# Side-chain replacements in a minibinder against SirA

The target was SirA, the sporulation inhibitor of replication protein from Bacillaceae.

Target sequence: MRIYLIYLIEDEFAEYFYGRESKIVELFRAEKQSNGDLLEAIRNQIKYITRPLPYLDLHKHLSHSVENREFFIKGKTYCKESSHKKDRAELSIEERFLQLKAWGGYDSESSFFEALRKFDGRFLAMDMKHNHYGWVKPIKERKYV

Starting minibinder sequence: SKRTERKLEKVKGVKTFEEAVKVIGANMGEEDKKSFLELAKKIYEYFGKNLKSFIQAVAFVLM

All structures and effects on binding were computed rather than measured, each outcome reflecting how a predictive model judged the interface.

## Leu39 to Gly

For the Leu39 to Gly variant, the predicted strength of binding shrank greatly relative to the starting design. Leu39, in the binder's third helix, had rested against target residues Glu12, Phe13 and Tyr16, and with glycine no reliable complex was obtained. Removing the side chain probably emptied this patch and may also have loosened the helix.

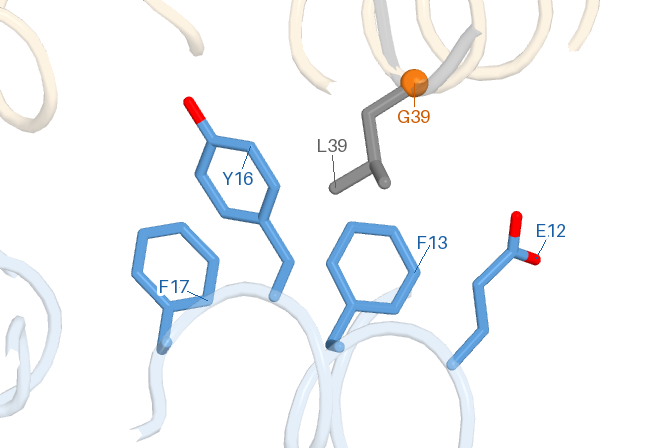
Leu39 to Gly, overlaid on the earlier pose, with the old side chain gray, the new residue orange, and target Glu12, Phe13, Tyr16 and Phe17 blue. Only one of the repeated predictions is pictured each time, with dashes for its possible hydrogen bonds; the discussion ignores those that don't recur across predictions.

## Tyr46 to Trp

The Tyr46 to Trp mutant was expected to bind far less avidly than the current lead, still the starting design. This third-helix tyrosine had lain against the target's Asn44 and Tyr48 and hydrogen-bonded to the Asn44 backbone. The variant could not be placed with confidence, suggesting that the larger indole ring did not fit.

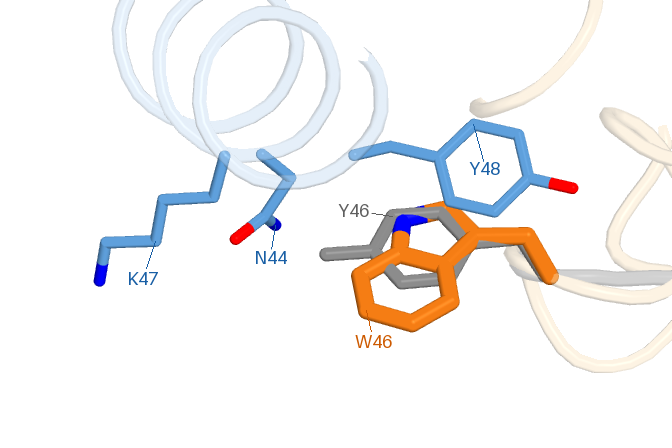
Tyr46 to Trp beside target Asn44, Lys47 and Tyr48.

## Ser53 to Tyr

Per the model, Ser53 to Tyr probably lowered affinity sharply. Ser53, in the binder's fourth helix, had only grazed target Ala41, and with tyrosine the binding mode became uncertain. A residue that makes little contact may still have little room to grow.

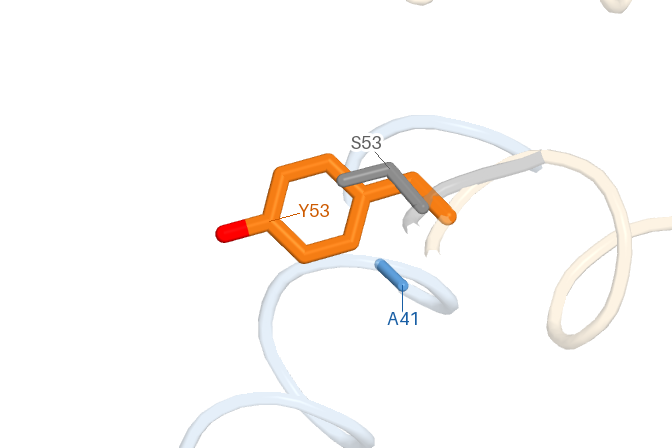
Ser53 to Tyr near target Ala41.

## Ser35 to Ile

Engineered into the current lead, Ser35 to Ile greatly loosened predicted binding. The third-helix serine had sat against target Tyr16, whereas the variant found no dependable placement. A bulky, beta-branched side chain may have crowded the aromatic ring.

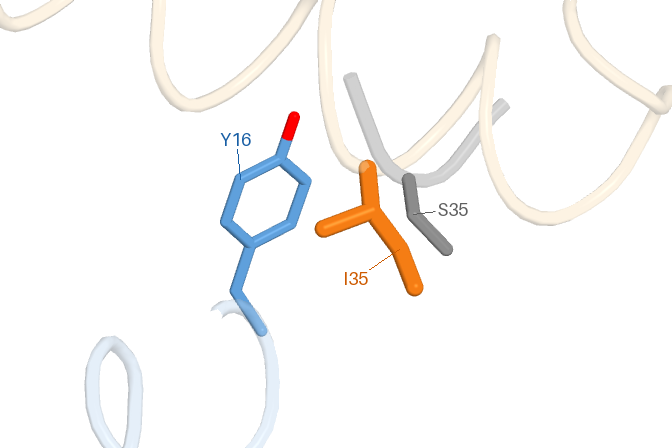
Ser35 to Ile next to target Tyr16.

## Lys52 to Gly

The Lys52 to Gly variant's computed affinity decreased steeply. Lys52 had formed a salt bridge from the fourth helix to target Asp37, and no trustworthy complex emerged with glycine. The cause could have been the loss of all side-chain contact there, or glycine's tendency to destabilize helices.

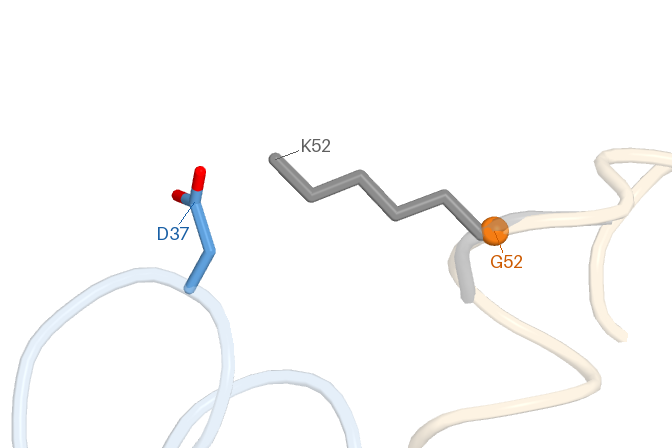
Lys52 to Gly opposite target Asp37.

## Leu62 to Phe

Once Leu62 to Phe was made, the binder was predicted to grip the target far more tightly. At the end of the fourth helix, leucine had touched target Tyr16, while phenylalanine reached both Tyr16 and Phe17. Elsewhere, binder Leu8 gained contact with target Leu38. The broad ring plausibly suited this aromatic cluster, and the variant became the current lead.

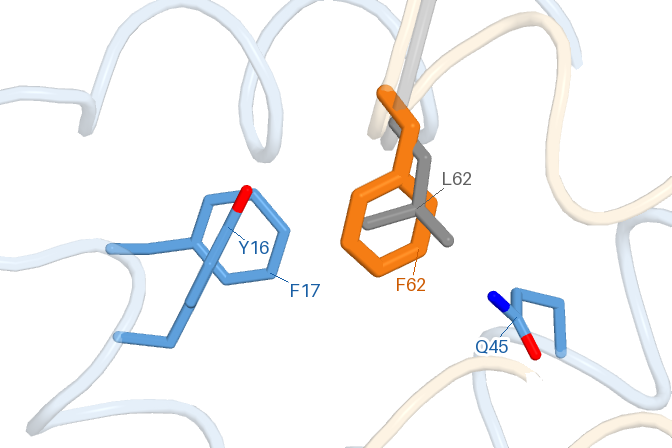
Leu62 to Phe with target Tyr16, Phe17 and Gln45.

## Leu39 to Val

For the Leu39 to Val variant, modelled binding strength fell far below that of the current lead. Leucine had spanned target Glu12, Phe13 and Tyr16, but valine gave no convincing complex. Hydrophobicity alone seemed insufficient, since valine is also nonpolar but is shorter and less suited to a helix.

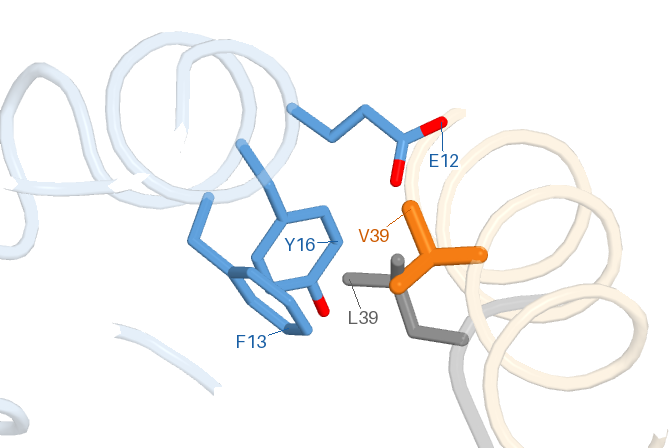
Leu39 to Val facing target Glu12, Phe13 and Tyr16.

## Asp32 to Gln

The Asp32 to Gln mutant was expected to bind more avidly than the current lead. Aspartate, in the third helix, had formed a salt bridge with target Arg20. Glutamine instead lay against Arg20 and Tyr16 and hydrogen-bonded to the latter, although binder Lys42 lost its packing against target Glu12. The longer, neutral side chain apparently more than repaid the lost charge pair, and the replacement was carried forward.

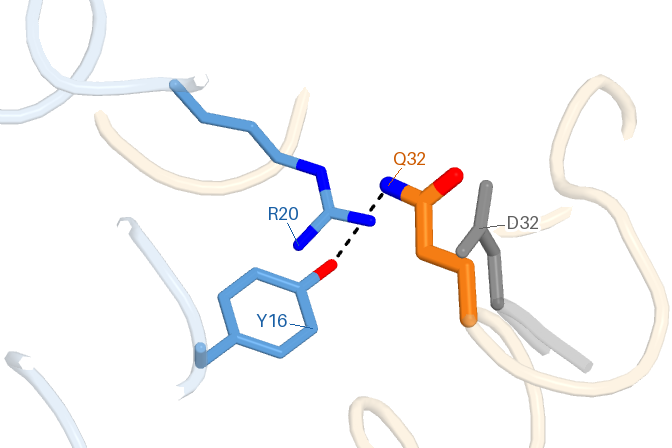
Asp32 to Gln alongside target Tyr16 and Arg20.

## Met28 to Arg

According to the model, Met28 to Arg probably reduced affinity by a wide margin. Methionine, in a binder loop, had only brushed target Tyr16. Arginine hydrogen-bonded to that tyrosine, and binder Ala57 gained contact with target Ala41, but binder Gln32 lost its hydrogen bond and its packing against Tyr16 and Arg20. The arginine seemed to displace a more useful partner.

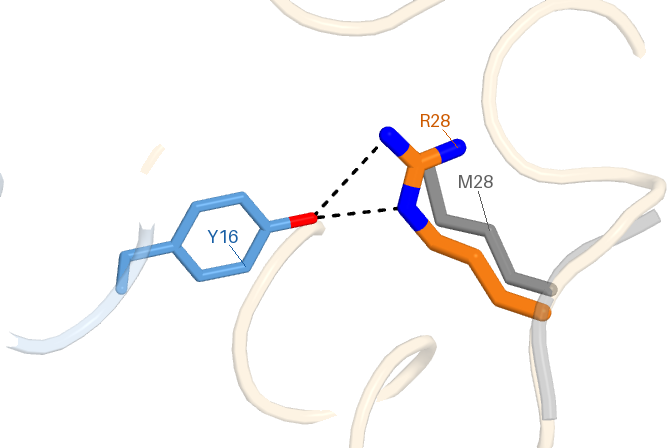
Met28 to Arg near target Tyr16.

## Ile43 to Leu

Introduced into the current lead, Ile43 to Leu loosened computed binding severely. The third-helix isoleucine had contacted target Phe13, Gln45 and Tyr48, and leucine kept only the two aromatic partners. That modest change hardly explained so large a penalty, though it suggested a site sensitive to side-chain shape.

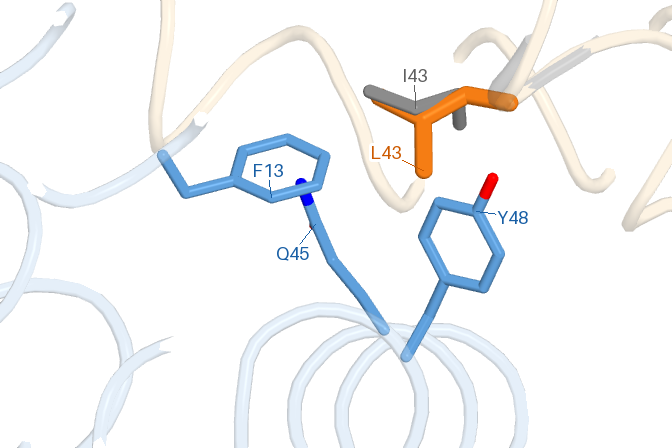
Ile43 to Leu among target Phe13, Gln45 and Tyr48.

## Phe60 to Val

The Phe60 to Val variant's predicted affinity increased. From the fourth helix, phenylalanine had touched target Leu27, Ala30, Leu38 and Ile42, of which valine retained Leu27 and Ile42. However, binder Ala57 gained contact with target Ala41, and binder Val61 with target Gln45. The smaller side chain may have let the helix settle closer, and this variant became the current lead.

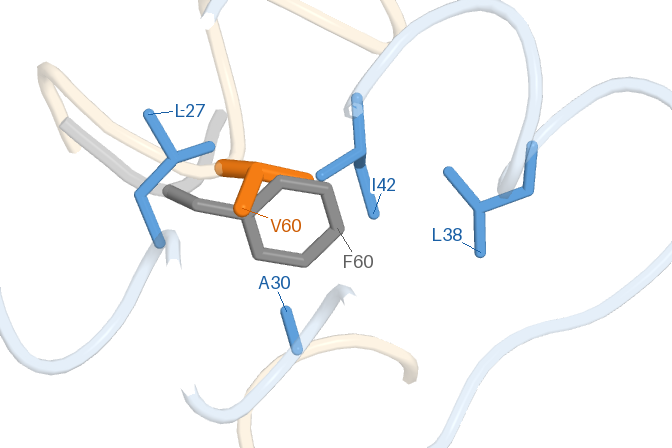
Phe60 to Val with target Leu27, Ala30, Leu38 and Ile42.

## Ala57 to Leu

With Ala57 to Leu in place, the binder was expected to grip far more loosely than the current lead. The alanine methyl group had nestled against target Ala41 and Gln45, and leucine left the docking unresolved. The extra bulk probably held the fourth helix away from the target.

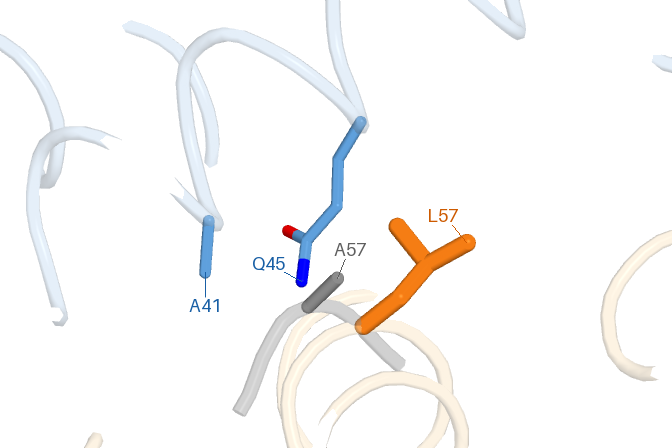
Ala57 to Leu beside target Ala41 and Gln45.

## Tyr46 to Phe

For the Tyr46 to Phe variant, predicted binding strength persisted at about the same level. Phenylalanine kept the contacts with target Asn44 and Tyr48 but lacked the hydrogen bond to the Asn44 backbone. The ring therefore appeared to matter more than the hydroxyl group. The current lead retained tyrosine.

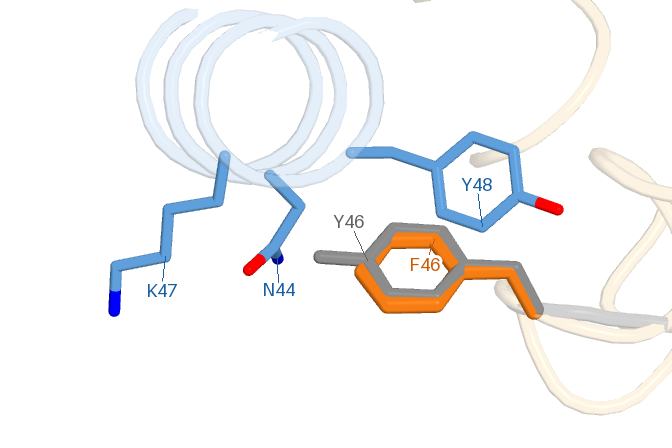
Tyr46 to Phe beside target Asn44, Lys47 and Tyr48.

## Phe36 to Trp

The Phe36 to Trp mutant was predicted to bind about as avidly as the current lead. This third-helix phenylalanine had leaned on target Tyr16, which tryptophan scarcely reached, while binder Val61 gained contact with target Lys23. The two changes may have offset each other, and the replacement was not kept.

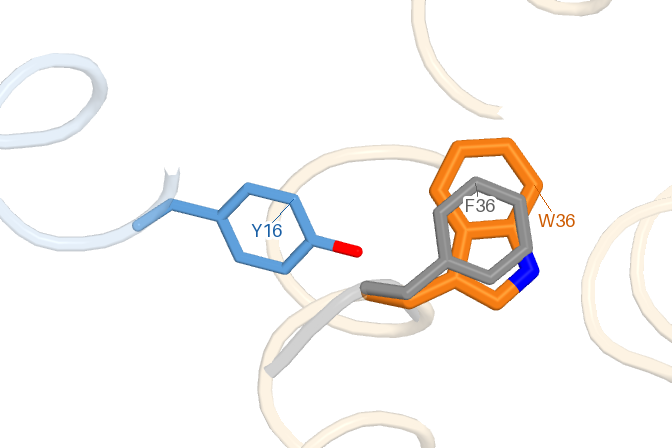
Phe36 to Trp next to target Tyr16.

## Leu39 to Glu

Per the model, Leu39 to Glu probably lowered affinity drastically. No credible complex replaced the one in which leucine met target Glu12, Phe13 and Tyr16. Glutamate would have brought a negative charge close to Glu12 and onto an aromatic surface. Together with glycine and valine, it pointed to a need for both reach and nonpolar character.

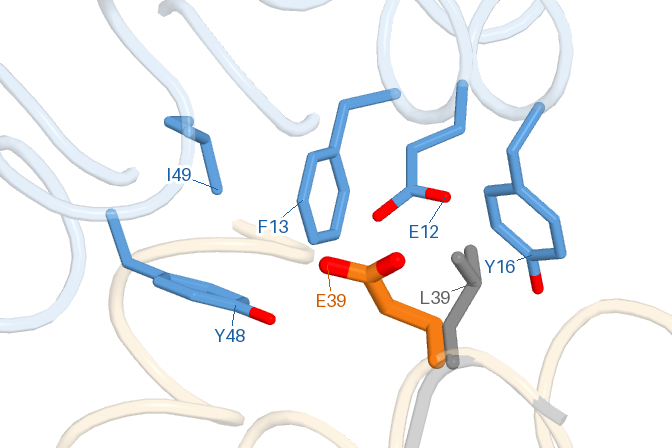
Leu39 to Glu, overlaid on the earlier pose, with target Glu12, Phe13, Tyr16, Tyr48 and Ile49.

## Lys52 to Tyr

Built into the current lead, Lys52 to Tyr roughly preserved modelled binding. Tyrosine rested against target Asp37 in place of the salt bridge. The charge thus seemed dispensable, and the earlier glycine penalty more likely reflected lost contact or helix stability. Lysine stayed in the current lead.

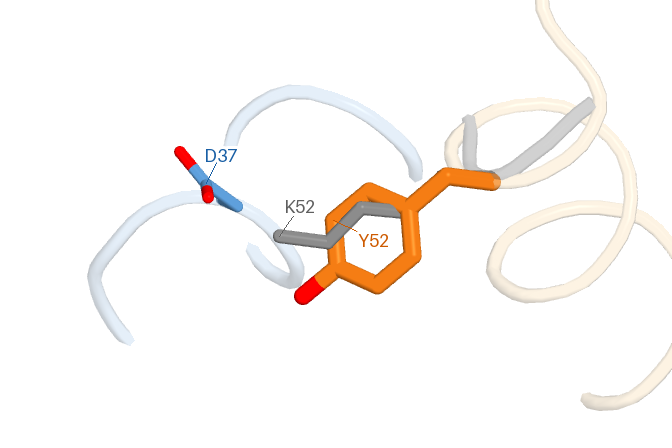
Lys52 to Tyr opposite target Asp37.

## Ala57 to Trp

The Ala57 to Trp variant's computed affinity decreased greatly. Where alanine had fitted against target Ala41 and Gln45, tryptophan yielded no reliable arrangement of the two proteins. As with leucine, the space was probably too tight.

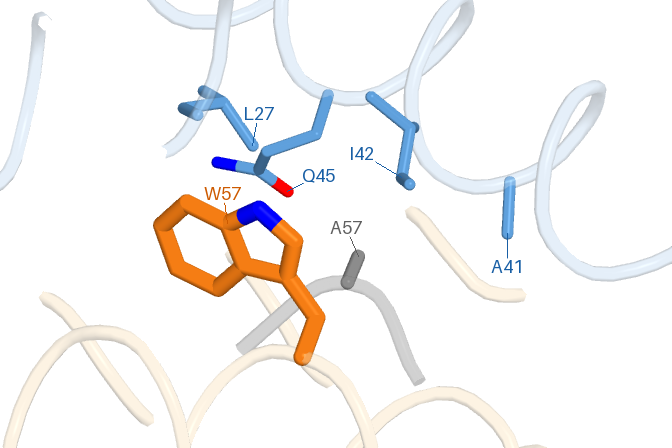
Ala57 to Trp with target Leu27, Ala41, Ile42 and Gln45.

## The resulting design

The best design combined Leu62 to Phe, Asp32 to Gln and Phe60 to Val. It ranked far above the starting design, and its interface was predicted with confidence.

Final sequence: SKRTERKLEKVKGVKTFEEAVKVIGANMGEEQKKSFLELAKKIYEYFGKNLKSFIQAVAVVFM

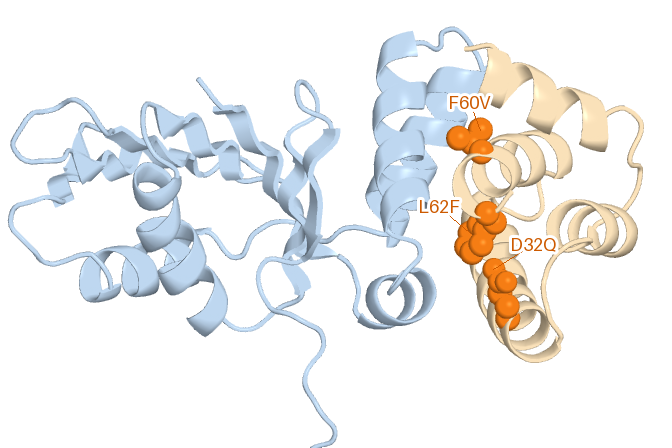
The whole final complex, with the target pale blue, the binder pale orange, and the side chains that differ from the start as orange spheres.

## What the predictions favored against SirA

The binder's third and fourth helices carried most of the modelled interface. Around the target's Phe13, Tyr16 and Phe17, the predictions favored leucine at binder position 39 and an aromatic ring at 62, with glutamine at 32 engaging target Tyr16 and Arg20. Near target Tyr48, they favored isoleucine at binder position 43 and a single aromatic ring, tyrosine or phenylalanine, at 46.

Elsewhere, smaller binder residues were preferred: serine at 35 and 53, alanine at 57, and valine at 60 against target Leu27 and Ile42. Position 36 accepted phenylalanine or tryptophan, and position 52 lysine or tyrosine, so the salt bridge there, like that at 32, appeared replaceable.

The predictions argued against bulk at binder positions 35, 53 and 57, tryptophan at 46, leucine at 43, glycine at 52, and a shortened or acidic side chain at 39. They also disfavored arginine at 28, whose new hydrogen bond came with the loss of Gln32's contacts.